# Substitutions in an antibody Fv against a KTSC domain-containing protein

The target is a KTSC domain-containing protein: MMKLSPVISKKLVAVGYNPFSMILRIQLKNGMYDFFNVPESVYTGLLNAHSKSYYHNTYIKNSYRYTKI

The starting Fv, with each chain numbered sequentially: VH: QVQLVQSGAEVKKPGASVKVSCKAFGYTSTDVVIHWVRQAPGQGLEWVGWILLGNGNTNYAQKFQGRVTMTRDTSISTAYMELSRLRSDDTAVYYCARFDPAKGAFDIWGQGTMVTVSS VL: DIQMTQSPSSVSASVGDRVTIACRASESIINFLNWYQQRPGKAPQLLIYAATNLQSGVPSRFSGSGSGTDFTLTINSLQPEDFATYYCQQLSDDPITFGGGTKLEIK

All structures and binding outcomes described here come from computation, not from measurement.

## Light Asn31Gly

Problem: Light Asn31, in CDR-L1, hydrogen-bonds to target His50. What happens when glycine takes its place?

Solution: The substitution is predicted to be tolerated, with no real gain or loss. Gly31 only grazes target His50, and heavy Pro101 loses its contact with target Tyr59, so the hydrogen bond appears dispensable. Only advantageous variants are carried forward, and the starting design remains the parent.

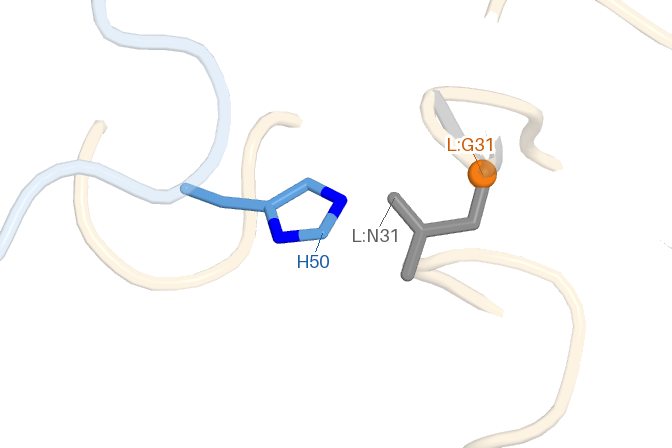
Light Asn31Gly beside target His50, with the old side chain in gray, the new residue in orange and the target in blue. These views use one predicted model apiece and draw its polar contacts as dashes; the description keeps to bonds found in a majority of the models.

## Heavy Trp50Ser

Problem: Heavy Trp50, in CDR-H2, rests against target Thr58. How does a small, polar serine fare here?

Solution: It is predicted to be severely damaging. The variant cannot be placed reliably on the target, so its contacts are unknown. The broad indole ring probably supplies a packing surface that serine cannot match.

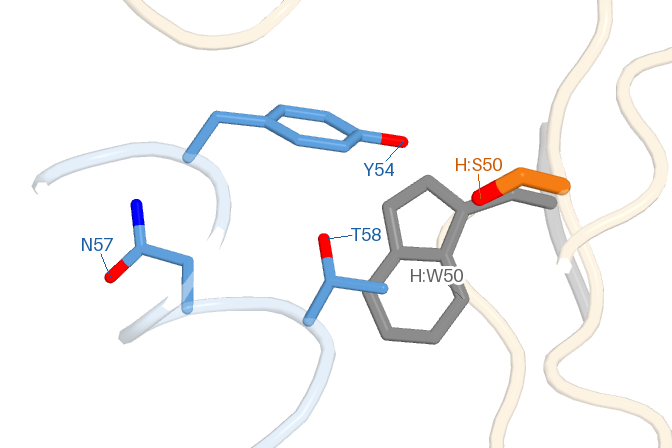
Heavy Trp50Ser with target Tyr54, Asn57 and Thr58.

## Heavy Asp31Asn/Gly54Arg

Problem: Heavy Asp31, in CDR-H1, hydrogen-bonds through its backbone to target Tyr59, while heavy Gly54, in CDR-H2, has no consistent contact. What follows from making the first asparagine and the second arginine?

Solution: The pair is predicted to be advantageous, and this variant becomes the parent. Asn31 packs against target Tyr59, and Arg54 hydrogen-bonds to that residue's backbone and to target Tyr64. Heavy Phe99 also reaches target Tyr59. Meanwhile, heavy His35 stops packing against target Tyr54, light Glu27 loses its salt bridge to target Lys10, and light Leu91 loses its backbone bond to target Ser51. Arginine's long reach plausibly outweighs these losses, though either substitution could be responsible.

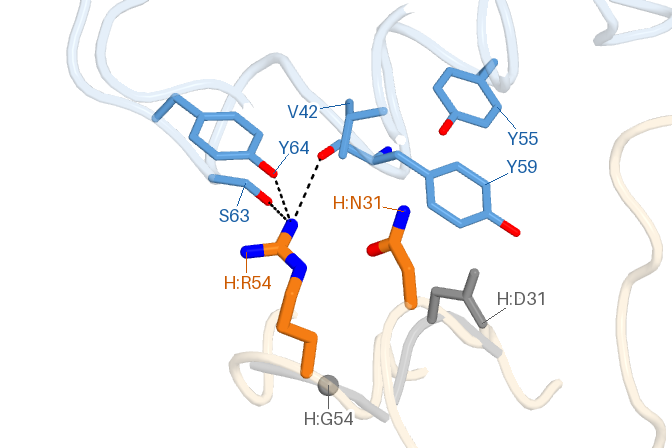
Heavy Asp31Asn/Gly54Arg with target Tyr55, Tyr59, Ser63 and Tyr64.

## Heavy Val33Asn

Problem: Heavy Val33, in CDR-H1, sits against target Tyr59. What does asparagine, similar in size but polar, do there?

Solution: This variant is predicted to be strongly damaging. Asn33 touches target Thr58 and Tyr59, and light Glu27 and Asp93 gain salt bridges to target Lys10 and Lys11, but heavy Arg54 loses its bond to target Tyr64. The likely cost is burying an amide, which gives up water without finding a hydrogen-bond partner on the target.

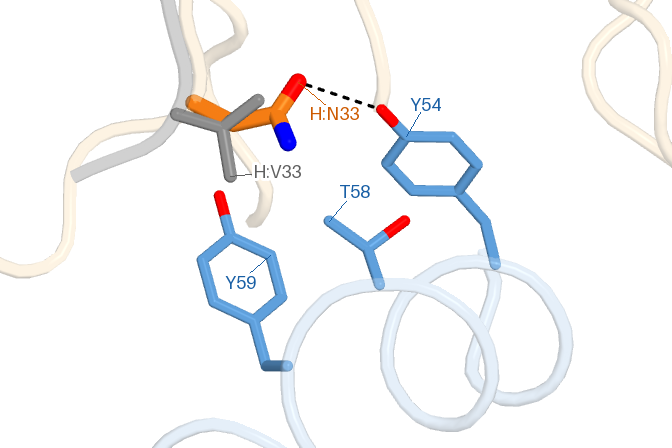
Heavy Val33Asn with target Tyr54, Thr58 and Tyr59.

## Heavy Ala102Gln/light Asp94Ile

Problem: Heavy Ala102, in CDR-H3, brushes target Asn48, Ala49 and His50. Light Asp94, in CDR-L3, hydrogen-bonds to target Tyr54. How do glutamine and isoleucine, respectively, compare?

Solution: Together they are predicted to be severely damaging. Gln102 packs against target Asn48, but Ile94 hardly meets target Tyr54, and the bond from heavy Arg54 to target Tyr64 disappears. An isoleucine side chain cannot accept a hydrogen bond, which may explain the result, although the glutamine could also contribute.

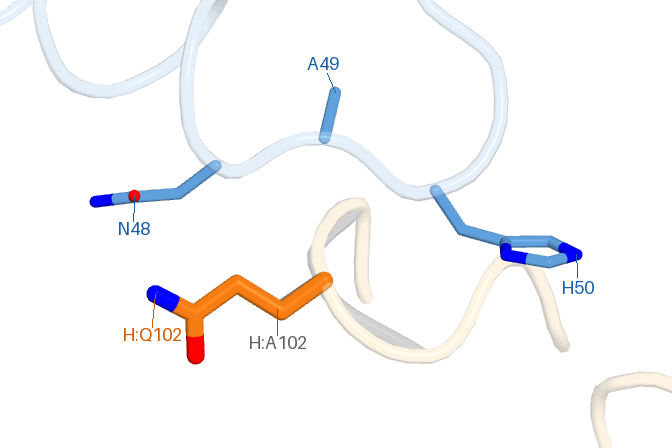
Heavy Ala102Gln with target Asn48, Ala49 and His50.

## Light Asp94Arg

Problem: What if light Asp94, the hydrogen-bond partner of target Tyr54, changes on its own to arginine?

Solution: The charge reversal is predicted to be highly damaging. Arg94 makes only glancing contact with target Asn57, and light Asn31 loses its bond to target His50. Both replacements at light position 94 give up the bond to target Tyr54, suggesting that this tyrosine is best met by a short acceptor.

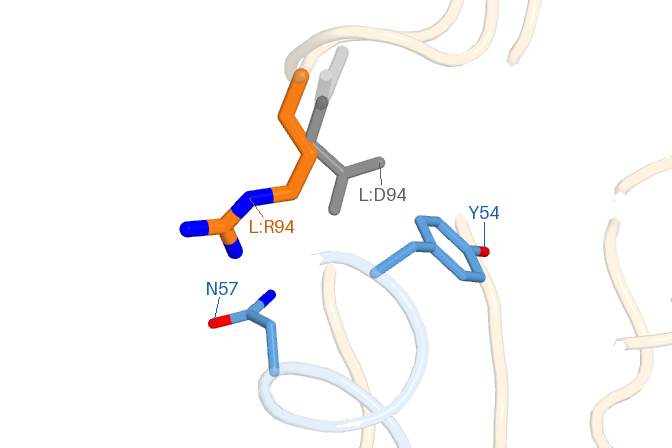
Light Asp94Arg with target Tyr54 and Asn57.

## Heavy Asn55Gln/light Leu91Ile

Problem: Heavy Asn55, in CDR-H2, hydrogen-bonds to target Ser63, and light Leu91, in CDR-L3, lies against target Tyr54. What comes of lengthening the first to glutamine and swapping the second for isoleucine?

Solution: The combination is predicted to be damaging. Gln55 touches target Ser63 without the hydrogen bond, while Ile91 trades the tyrosine contact for a backbone bond to target Ser51. Heavy Arg54 loses both its hydrogen bonds and heavy Phe99 leaves target Tyr59, though light Glu27 regains its salt bridge. The longer amide may unsettle CDR-H2, but the two effects cannot be separated.

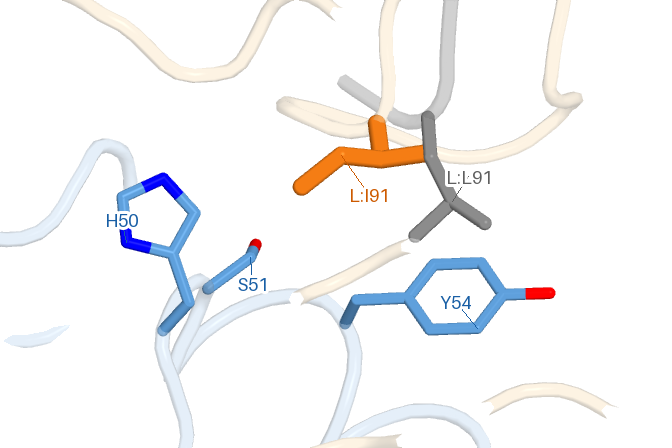
Light Leu91Ile with target His50, Ser51 and Tyr54.

## Heavy Val33Phe/light Phe32Gln

Problem: Heavy Val33 contacts target Tyr59, and light Phe32, in CDR-L1, covers target His50 and Ser51. What happens when the first becomes phenylalanine and the second glutamine?

Solution: The exchange is predicted to be severely damaging, and no dependable model of the complex emerges. Phenylalanine may crowd a space suited to valine, glutamine may lack the flat surface that suits a histidine ring, or both.

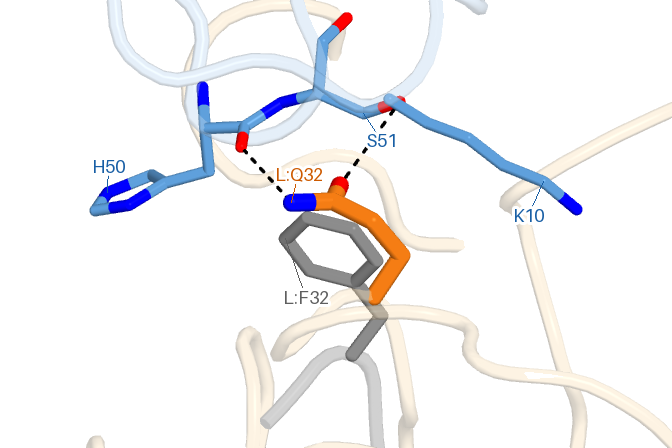
Light Phe32Gln with target Lys10, His50 and Ser51.

## Heavy Arg54His/Asn55Leu

Problem: Heavy Arg54 hydrogen-bonds to target Tyr64 and the backbone of target Tyr59, and heavy Asn55 bonds to target Ser63. How do histidine and leucine serve in their places?

Solution: They are predicted to be damaging. His54 makes no lasting contact, and Leu55 merely leans on target Ser63. Histidine is probably too short to stand in for arginine, and leucine's side chain has no polar group. The salt bridge from light Glu27 to target Lys10 returns without making up the difference.

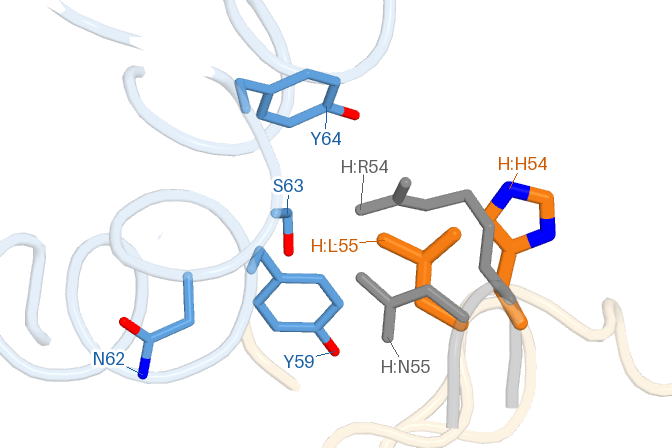
Heavy Arg54His/Asn55Leu with target Tyr59, Asn62, Ser63 and Tyr64.

## Heavy Phe99Lys

Problem: Heavy Phe99, in CDR-H3, packs against both target Tyr54 and Tyr59. What is the effect of lysine here?

Solution: Lysine is predicted to be strongly damaging, and the Fv's position on the target becomes uncertain. A flexible, charged side chain is probably costly to bury beside two aromatic rings, and it lacks the broad face of phenylalanine.

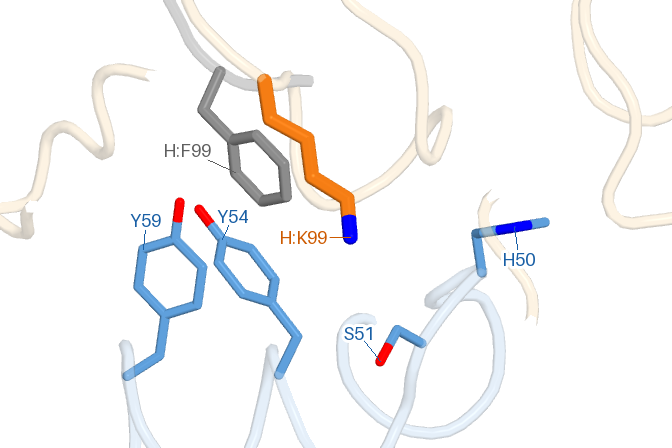
Heavy Phe99Lys with target His50, Ser51, Tyr54 and Tyr59.

## Light Ala50Lys

Problem: Light Ala50, in CDR-L2, touches target His50. Does the longer reach of lysine make a difference?

Solution: It does, and the substitution is predicted to be damaging. Lys50 still touches target His50 and nothing else changes, so the contacts do not explain the result. Extra bulk or positive charge may be unwelcome beside the histidine.

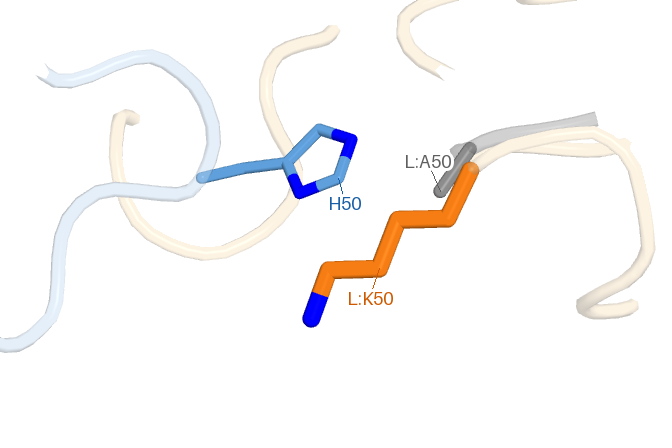
Light Ala50Lys with target His50.

## Light Ile96Trp

Problem: In the parent, light Ile96 of CDR-L3 only skims target Tyr54. What does the much larger tryptophan bring?

Solution: This substitution is predicted to be severely damaging, even though contacts are added. Trp96 packs against target Tyr54 and Asn57, heavy His35 packs against target Tyr54 again, and target Lys10 gains a salt bridge with light Glu27 and a bond to the backbone of light Ser28. These gains leave the outcome unexplained, though the large ring may force a strained fit.

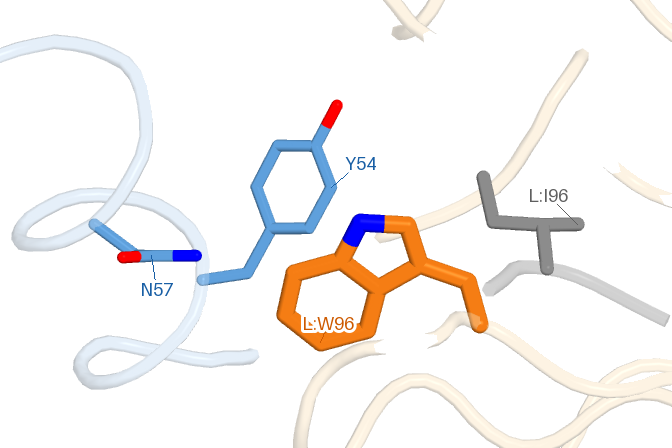
Light Ile96Trp with target Tyr54 and Asn57.

## Light Ile30Ser

Problem: Light Ile30, in CDR-L1, has no persistent contact with the target. Does changing it to serine matter?

Solution: Serine is predicted to be advantageous, and the variant becomes the new parent. Ser30 has no persistent contact either, so the interface offers no direct explanation. A small polar residue may suit a position facing water, or help settle the loop that carries light Asn31 and Phe32.

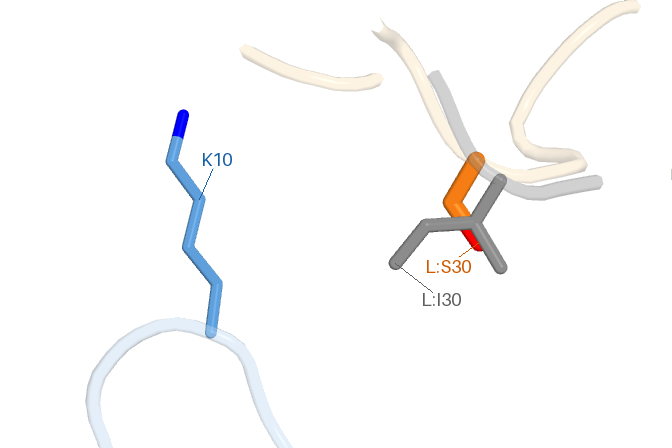
Light Ile30Ser with target Lys10.

## Heavy Trp50Ser/Asn55His

Problem: Heavy Trp50 lies against target Thr58, and heavy Asn55 bonds to target Ser63. How does serine at the first position fare alongside histidine at the second?

Solution: The pairing is predicted to be highly damaging. Ser50 has no stable contact, heavy Arg54 loses both hydrogen bonds, and light Ile96 no longer packs against target Tyr54. In exchange, His55 touches target Ser63 and Tyr64 and bonds to the latter, while heavy Val33 and Asn57 gain packing against target Thr58 and Asn62, respectively. Since heavy Trp50Ser alone fares so poorly, the missing indole is the likeliest cause.

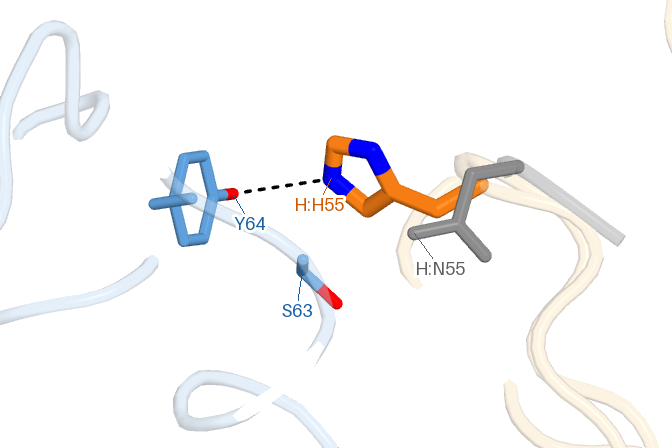
Heavy Asn55His with target Ser63 and Tyr64.

## Heavy Asn31Asp/light Leu91Asp

Problem: Heavy Asn31 contacts target Tyr59, and light Leu91 contacts target Tyr54. What happens with aspartate at both positions?

Solution: The variant is predicted to be damaging. Heavy Asp31 stays against target Tyr59, but heavy Phe99 loses that contact. Light Asp91 exchanges its packing against target Tyr54 for a backbone bond to target Ser51. Carboxylates are costly to remove from water, and either one could be paying that price beside these rings.

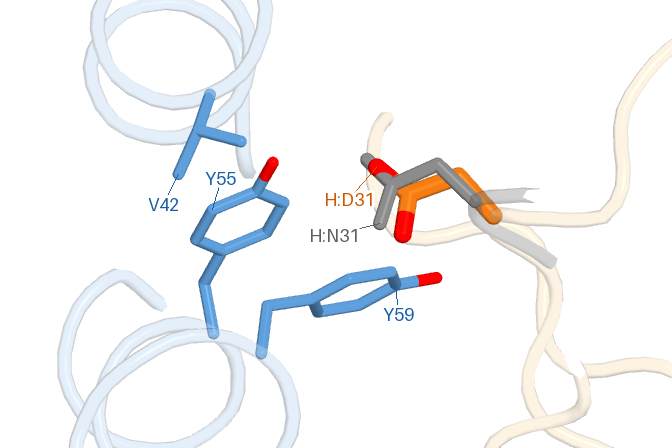
Heavy Asn31Asp with target Val42, Tyr55 and Tyr59.

## Heavy Phe99Tyr/light Leu91Ile

Problem: Heavy Phe99 meets target Tyr54 and Tyr59, and light Leu91 also meets target Tyr54. What results from tyrosine at the first position and isoleucine at the second?

Solution: These substitutions are predicted to be advantageous, and both pass into the parent. Tyr99 keeps both aromatic contacts, Ile91 only brushes target Tyr54, and heavy Arg54 loses its bond to the backbone of target Tyr59. The contacts do not account for the gain. Keeping a ring probably spares Tyr99 the penalty seen with lysine, but neither substitution is tested alone, and light Leu91Ile also appears in a damaging pair.

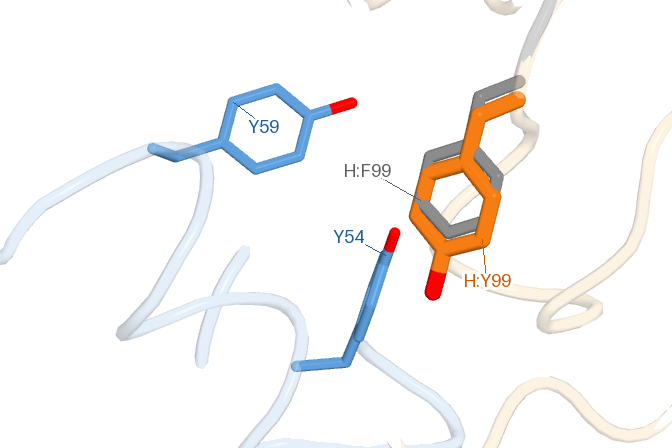
Heavy Phe99Tyr with target Tyr54 and Tyr59.

## Heavy Asn31Phe/Leu52Asp

Problem: Heavy Asn31 of CDR-H1 and heavy Leu52 of CDR-H2 both rest against target Tyr59. How do phenylalanine and aspartate, respectively, fit there?

Solution: They are predicted to be severely damaging, with no trustworthy placement of the Fv. Aspartate puts a charge where leucine offers a nonpolar surface, a plausible cause, although phenylalanine might also crowd the site.

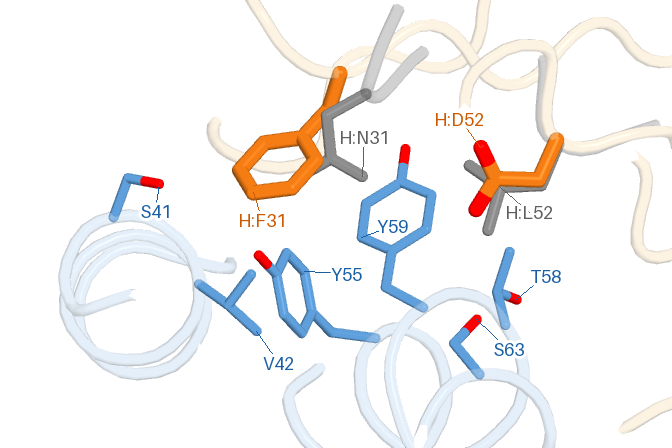
Heavy Asn31Phe/Leu52Asp with target Val42, Tyr55, Thr58 and Tyr59.

## Heavy Leu52Ser/light Ser92Tyr

Problem: Heavy Leu52 packs against target Tyr59, while light Ser92, in CDR-L3, grazes target Tyr54. What if the first shrinks to serine and the second grows to tyrosine?

Solution: The result is predicted to be strongly damaging, so the parent stands. The modelled complex is again too uncertain to interpret. Both variants that remove heavy Leu52 behave this way, hinting that its hydrophobic packing matters, but each carries another substitution that adds a bulky ring.

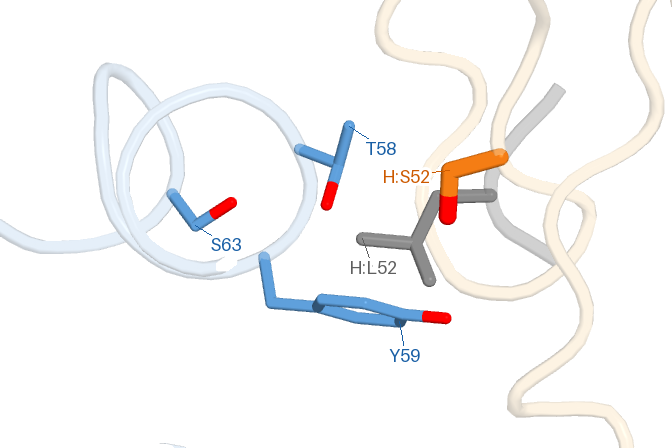
Heavy Leu52Ser with target Thr58, Tyr59 and Ser63.

## Heavy Asp31Asn/Gly54Arg/Phe99Tyr with light Ile30Ser/Leu91Ile

The best design overall carries these five substitutions: VH: QVQLVQSGAEVKKPGASVKVSCKAFGYTSTNVVIHWVRQAPGQGLEWVGWILLRNGNTNYAQKFQGRVTMTRDTSISTAYMELSRLRSDDTAVYYCARYDPAKGAFDIWGQGTMVTVSS VL: DIQMTQSPSSVSASVGDRVTIACRASESISNFLNWYQQRPGKAPQLLIYAATNLQSGVPSRFSGSGSGTDFTLTINSLQPEDFATYYCQQISDDPITFGGGTKLEIK

Relative to the start, the set is predicted to be strongly advantageous, and its interface is modelled with confidence.

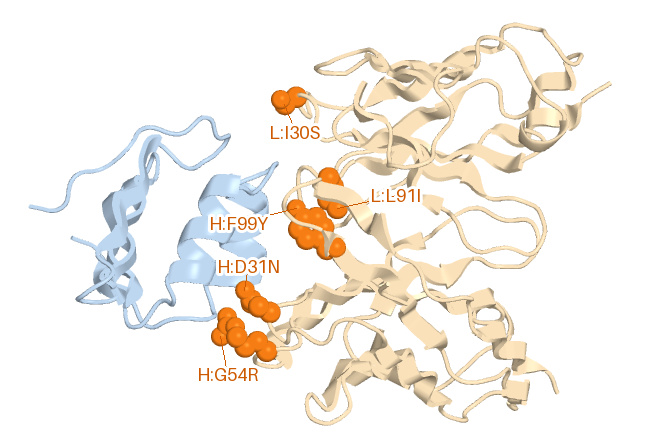
The whole final complex, with the target in pale blue, the Fv in pale orange and the side chains that differ from the start as orange spheres.

## What this target wants from a binder

The predictions favor aromatic and hydrophobic packing around target Tyr54, Thr58 and Tyr59. A ring at heavy position 99, tyrosine in the best design, meets both target tyrosines, and heavy Trp50 covers the threonine. Compact heavy Val33, and probably heavy Leu52, provide the nonpolar surface that suits target Tyr59, with neutral heavy Asn31 alongside. Next to target Tyr54, the moderate size of light Ile96 is preferred to tryptophan.

Around this core, the predictions favor polar groups of suitable length: light Asp94 for target Tyr54, heavy Arg54 for target Tyr64 and heavy Asn55 for target Ser63. The evidence for the last two comes only from paired substitutions. Target His50 is met by the backbone of heavy Pro101, the ring of light Phe32 and the small light Ala50, while the side chain of light Asn31 appears optional. At light position 30, which lacks a regular target contact, serine is favored over isoleucine.

The changes to avoid, according to these predictions, are serine, asparagine or lysine in place of the core's hydrophobic residues, loss of the acceptor at light position 94, and long or bulky side chains at light positions 50 and 96. Extra contacts, such as the salt bridge to target Lys10, do not appear to compensate for a poorer fit around the target's tyrosines.